Q: The target is an RNA-binding protein with this sequence: MVKPSGFLNEHLDEKVELLLKDGSTIEGTLIGYDDHMNLVLEDSEEKKKDKHRRIGTIVLRGNNVVTINPA

The starting binder is this nanobody: QVQLVESGGGLVQPGGSLRLSCAASGISLSNKITGWYRQAPGKQRELVARSAFGGFKFYADSVKGRFTISRDNDKSTVYLQMNSLKPEDTAVYYCNIREPRTGGKPKINSWGQGTQVTVSS

A: Every structure and effect described here comes from comparing computed models of the complex, not from measurement.

Q: Numbering sequentially along each chain, what does mutating the binder's Thr102 to Met do?

A: The modelled interaction stays about the same. In CDR3, Thr102 only grazes the target's Asp43, while methionine rests against the target's Gly56 to no evident benefit. The starting nanobody remains the parent sequence.

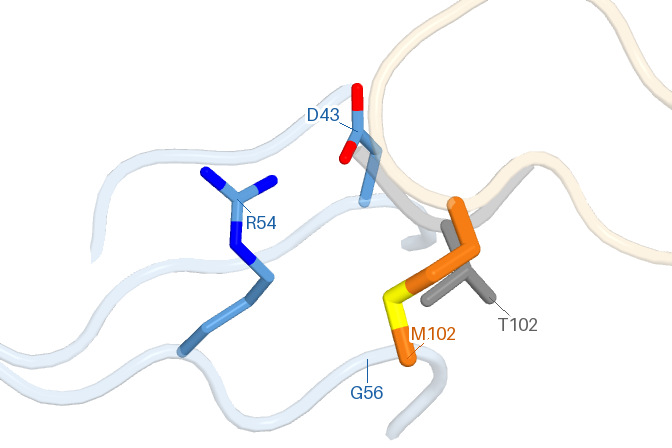
Thr102 to Met, with the old side chain in gray, the new one in orange, and target residues Asp43, Arg54 and Gly56 in blue. Here and below, any dashes link polar atoms that lie close in one sampled model; only those that persist from model to model count as bonds in the text.

Q: What about Phe58 to Tyr with Arg101 to Lys?

A: The pair is predicted to be tolerated, without gain, and is not kept. In CDR2, tyrosine retains phenylalanine's contacts with the target's Leu12 and Tyr33 and adds Asn9. In CDR3, lysine still holds the target's Glu42 but loses Asp43.

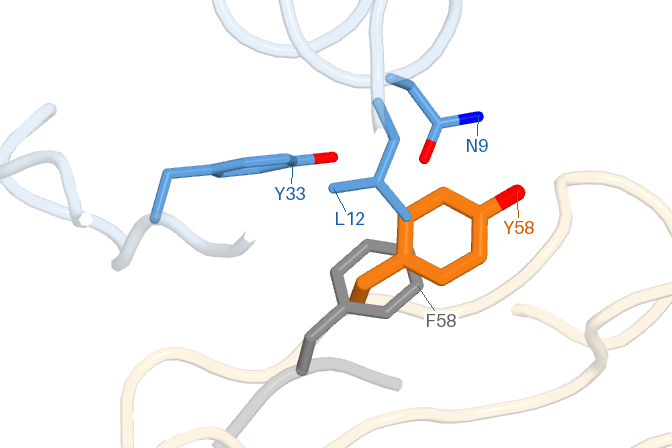
Phe58 to Tyr beside the target's Asn9, Leu12 and Tyr33.

Q: How does Phe56 to Ser fare?

A: The modelled interaction gets weaker. This CDR2 ring lies against the target's Asn38, Val40 and Val59, a surface serine is probably too small to cover. The design has no reliable pose, so its new contacts are unknown.

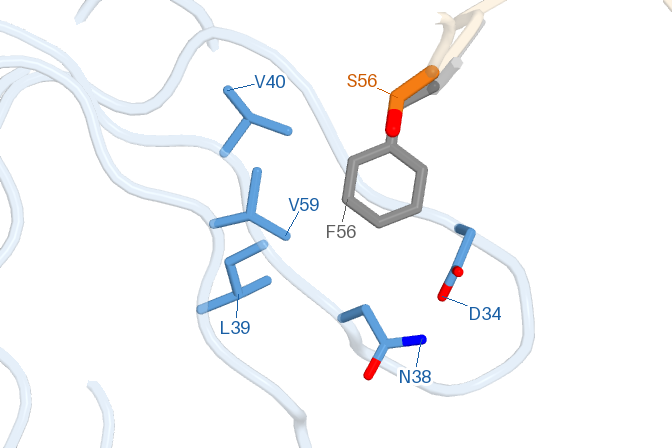
Phe56 to Ser, overlaid on the parent's pose, near the target's Asn38, Val40 and Val59.

Q: And Ala52 to Ser?

A: It is computed to be strongly unfavorable. Ala52, in CDR2, lightly touches the target's Ile31 and Val40. A hydroxyl may be costly to bury beside those hydrophobic groups, though the model cannot place this design with confidence.

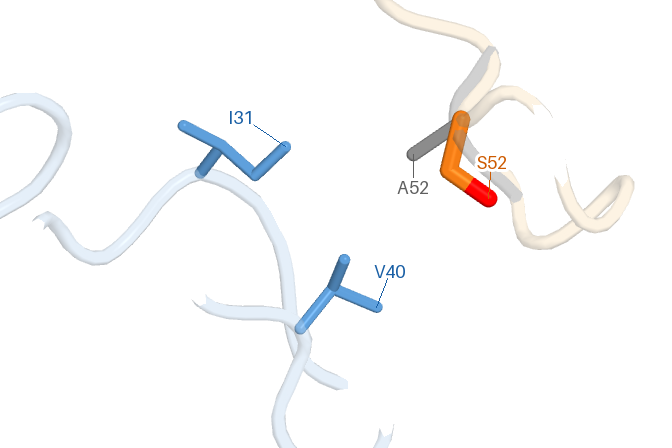
Ala52 to Ser, overlaid on the parent's pose, by the target's Ile31 and Val40.

Q: What happens with Arg50 to Ser, Phe53 to Leu and Gly103 to Leu?

A: This design is far less likely to bind, by the model. In the parent's CDR2, Arg50 forms a salt bridge with the target's Asp13 and a hydrogen bond to its Ile31 backbone, while Phe53 leans on the target's Thr57. In CDR3, the Gly103 backbone bonds to the target's Asp43. No dependable pose emerges, and the blame cannot be divided.

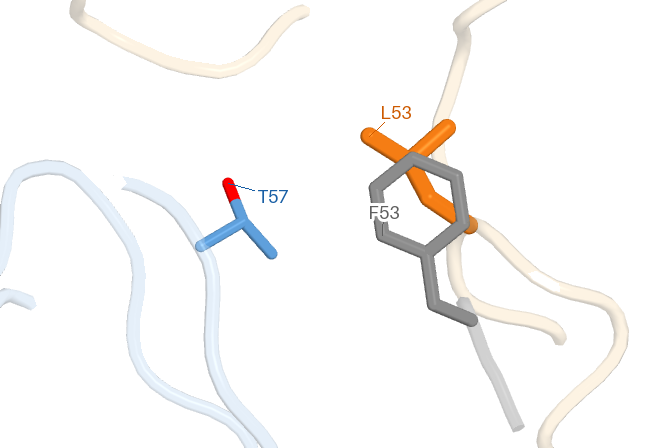
Phe53 to Leu next to the target's Thr57.

Q: Suppose Arg50 to Ser comes with Phe53 to Ile and Phe58 to Val?

A: That is predicted to be severely damaging too. Serine cannot reproduce the salt bridge to the target's Asp13, and the rings that met its Thr57, Leu12 and Tyr33 are gone. Any of these could matter, and the new arrangement is uncertain.

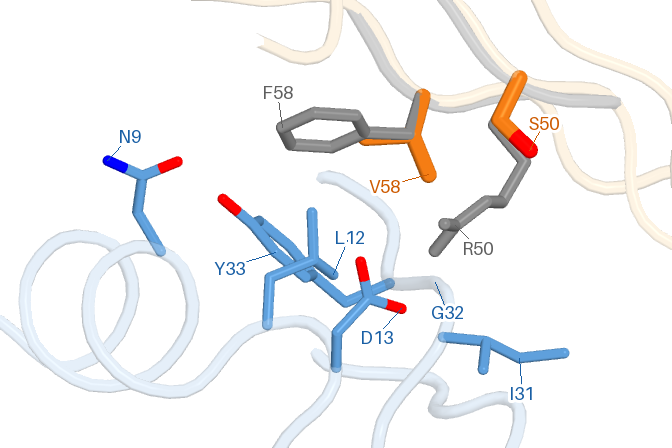
Phe58 to Val and Arg50 to Ser, laid onto the parent's pose, with the target's Leu12, Asp13, Ile31 and Tyr33.

Q: What of Arg50 to Gln, Ala52 to Leu and Gly104 to Lys?

A: Together they are computed to be unfavorable. Glutamine lacks the charge that pairs with the target's Asp13, and leucine may crowd its Ile31 and Val40. Gly104, in CDR3, only brushes the target's Asp43. Without a trustworthy pose, these explanations stay tentative.

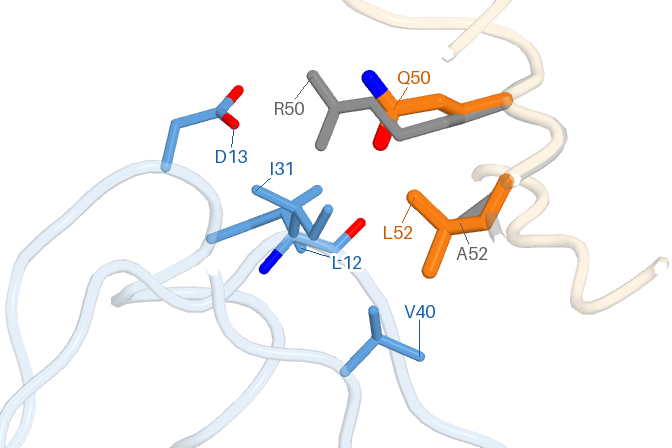
Arg50 to Gln and Ala52 to Leu, laid onto the parent's pose, with the target's Asp13, Ile31 and Val40.

Q: How about Arg98 to Lys with Gly104 to Thr?

A: The modelled interaction gets much weaker. Arg98, in CDR3, makes a salt bridge with the target's Glu42. Lysine keeps the charge but may lack the reach, or threonine may restrict a loop that needs glycine's flexibility. The pose is too uncertain to tell, and the parent sequence is still unchanged.

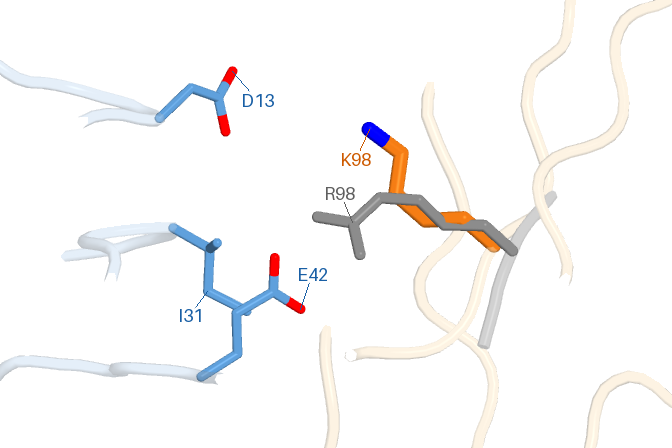
Arg98 to Lys, overlaid on the parent's pose, near the target's Asp13, Ile31 and Glu42.

Q: What does Phe58 to Asn do?

A: It is predicted to be advantageous, and this design becomes the parent sequence. Asparagine gives up the ring's contact with the target's Leu12, but stays against Tyr33 and hydrogen bonds to its backbone, which plausibly explains the gain.

Elsewhere, the binder's Phe53 gains contact with the target's Val40, binder Pro100 meets target Thr57, and binder Asp61 bonds to target Asn9. The binder's Arg50 stops packing against target Ile31, and framework Lys64 loses its salt bridge to target Asp35.

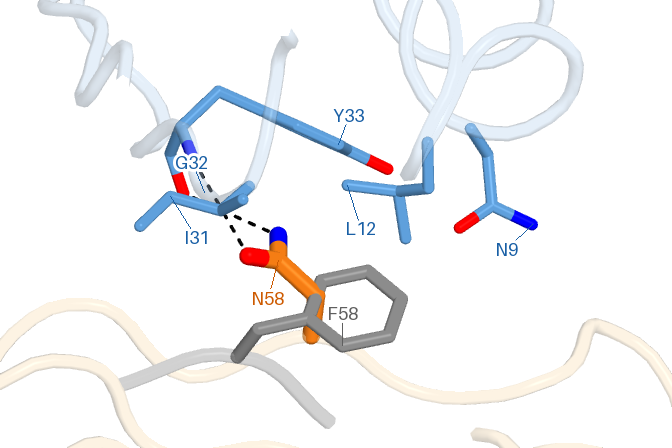
Phe58 to Asn among the target's Asn9, Leu12 and Tyr33.

Q: On that parent, what follows from Ala52 to Trp, Phe56 to Ser and Pro100 to Leu?

A: By the model, binding becomes far less likely, with no convincing pose. Tryptophan may not fit where alanine just reaches the target's Val40. Serine removes a ring spanning the target's Tyr33, Val40, Val59 and their neighbours, and leucine replaces the CDR3 proline resting on its Thr57. None is kept.

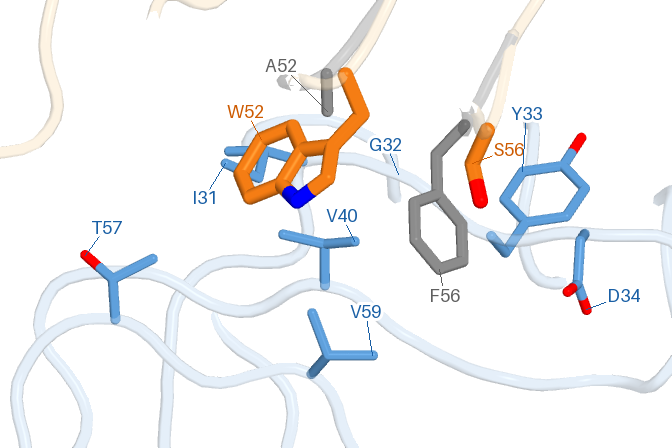
Phe56 to Ser and Ala52 to Trp, laid onto the parent's pose, with the target's Ile31, Tyr33, Val40 and Val59.

Q: And Ile33 to Val with Ala52 to Val?

A: The modelled interaction gets stronger, and both join the parent sequence. The binder's residue 33, in CDR1, draws back from the target's Ile31, while Val52 settles against the target's Ile31 and Val40, where alanine made little contact. The binder's Phe53 also reaches target Val59. Better filling of this hydrophobic patch is a likely reason, but neither mutation is tested alone.

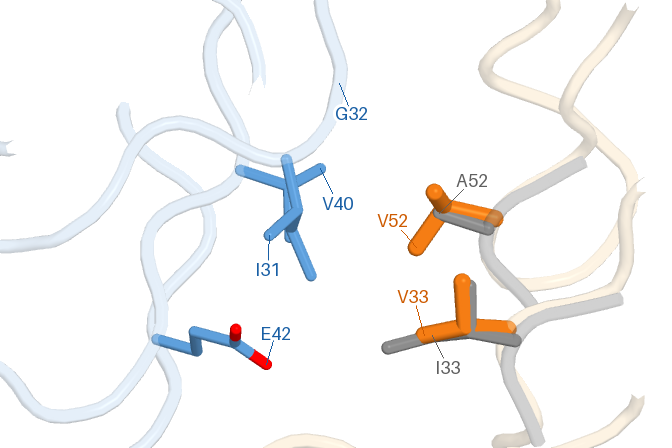
Ala52 to Val and Ile33 to Val beside the target's Ile31 and Val40.

Q: What comes of Phe53 to Ser with Phe56 to Leu?

A: The pair is computed to be highly unfavorable. Ser53 only skims the target's Val40, Thr57 and Val59, which the ring covered. Leu56 keeps the target's Tyr33, Asp34 and Val40 but loses Asn38 and Val59. The binder's Asp61 and Pro100 also lose their partners. Both smaller side chains seem to leave this surface underfilled.

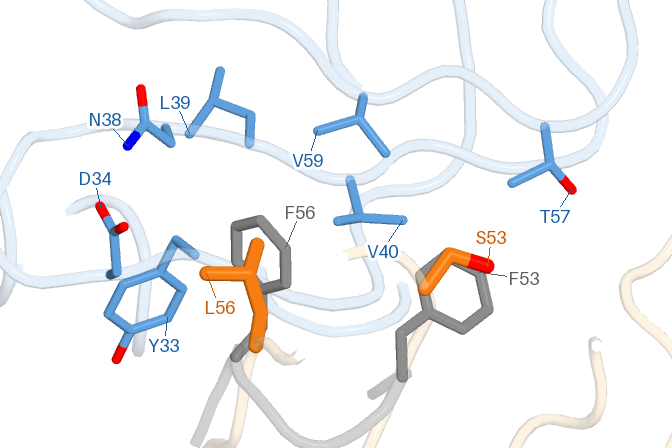
Phe56 to Leu and Phe53 to Ser with the target's Asn38, Val40, Thr57 and Val59.

Q: What about Arg50 to Gly alone?

A: It is predicted to be very damaging. Glycine makes no lasting contact, so the links to the target's Asp13 and Ile31 backbone vanish. The binder's Phe53 also slips off target Val40 and Val59, suggesting that arginine helps seat the whole loop.

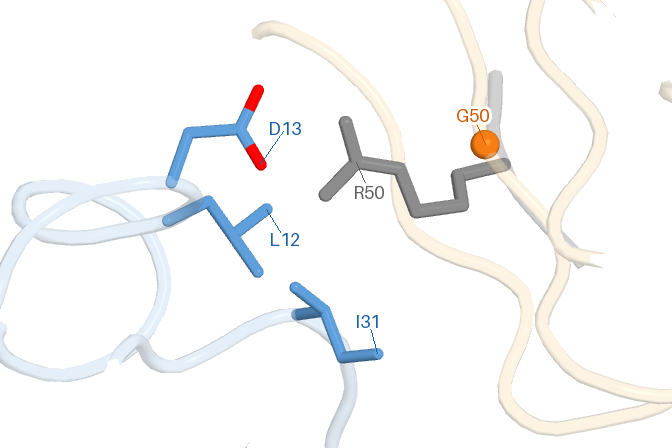
Arg50 to Gly near the target's Leu12, Asp13 and Ile31.

Q: How do Gly55 to Ser, Arg101 to Asn and Thr102 to Asp fare?

A: This design is more likely to bind, by the model, and becomes the parent sequence. Residue 55, in CDR2, has no stable target contact either way. Asn101 gives up arginine's salt bridge to the target's Glu42, but keeps the packing there and its own backbone's bonds to Glu42 and Asp43. Where Thr102 made only glancing contacts, Asp102 hydrogen bonds to the backbone and side chain of the target's Thr57. That may drive the gain, though no design isolates it.

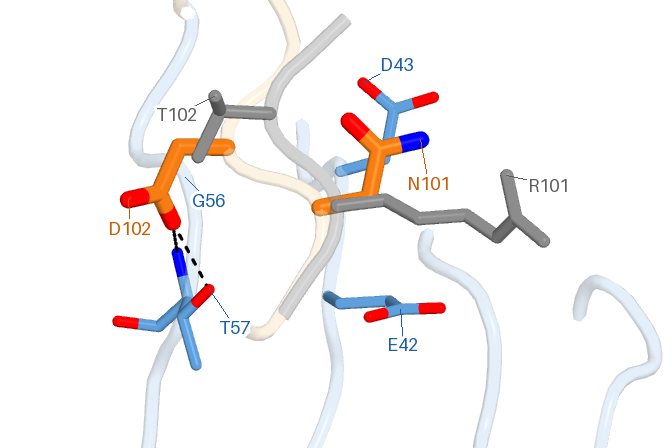
Arg101 to Asn and Thr102 to Asp by the target's Glu42, Asp43 and Thr57.

Q: What does Phe56 to Val do?

A: It weakens the modelled interaction and is dropped. Valine touches the target's Gly32, Tyr33 and Val40 but misses Asp34, Asn38 and Val59. The binder's Asn58 picks up target Leu12, while binder Asp102 loses its bond to the side chain of target Thr57. Hydrophobicity without the ring's breadth appears insufficient.

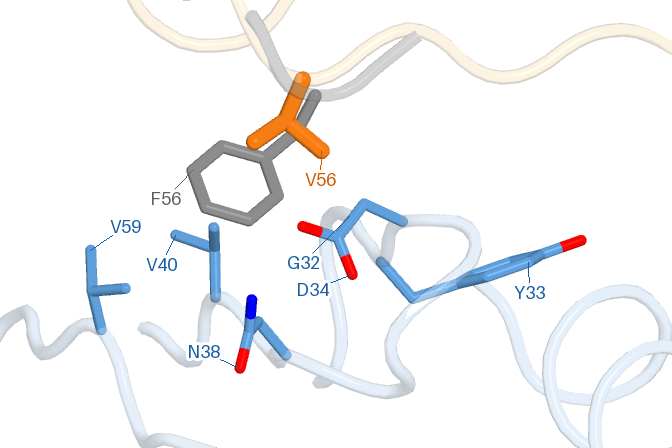
Phe56 to Val with the target's Tyr33, Asp34, Asn38, Val40 and Val59.

Q: And Arg50 to Lys, Val52 to Ile and Tyr59 to Gly?

A: These CDR2 mutations are computed to be unfavorable together. Lys50 preserves the bonds to the target's Asp13 and Ile31, and Ile52 still meets its Ile31 and Val40. Gly59 loses the backbone hydrogen bond to the target's Asn9, perhaps through added flexibility, but the contacts cannot establish which mutation is responsible.

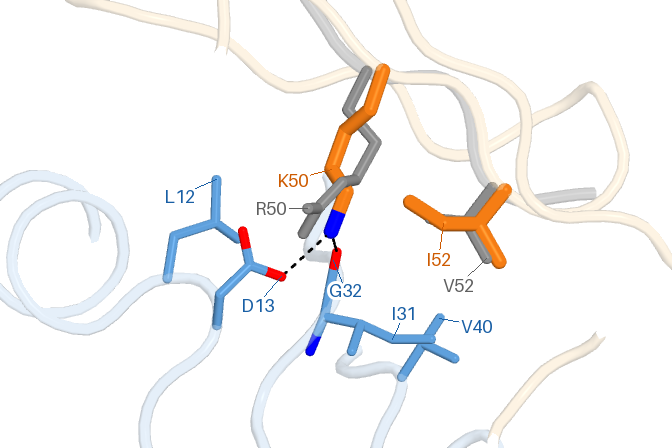
Arg50 to Lys and Val52 to Ile beside the target's Asp13, Ile31 and Val40.

Q: Which design comes out best overall?

A: The one carrying Ile33 to Val, Ala52 to Val, Gly55 to Ser, Phe58 to Asn, Arg101 to Asn and Thr102 to Asp. Its modelled interaction is far stronger than the starting nanobody's, and its interface is predicted with confidence.

Its sequence is: QVQLVESGGGLVQPGGSLRLSCAASGISLSNKVTGWYRQAPGKQRELVARSVFGSFKNYADSVKGRFTISRDNDKSTVYLQMNSLKPEDTAVYYCNIREPNDGGKPKINSWGQGTQVTVSS

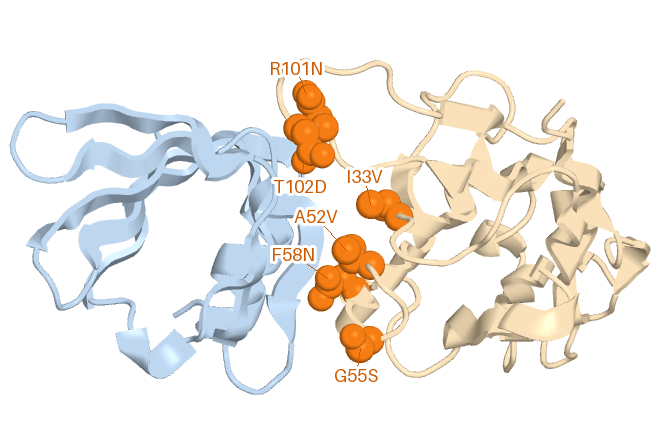
The whole final complex, with the target pale blue, the binder pale orange and side chains that differ from the start as orange spheres.

Q: What does this target want from a binder?

A: The predictions favor a hydrophobic CDR2 centered on the target's Val40, with a compact valine at binder position 52 and broad phenylalanine rings at 53 and 56.

Around that core they favor polar anchors. The binder's Arg50 and Arg98 pair with the target's Asp13 and Glu42, its Asn58 bonds to the target's Tyr33 backbone, and its Asp61 and Tyr59 backbone hold the target's Asn9. In CDR3, Pro100 and Asp102 engage the target's Thr57, while position 101 seems to work largely through its backbone and needs no positive charge.

The clearest predicted liabilities are shrinking Phe56, stripping away Arg50's side chain and putting serine at 52. Bulky residues at 52, smaller ones at 53 and lysine at 98 also look risky, though they appear only alongside other mutations.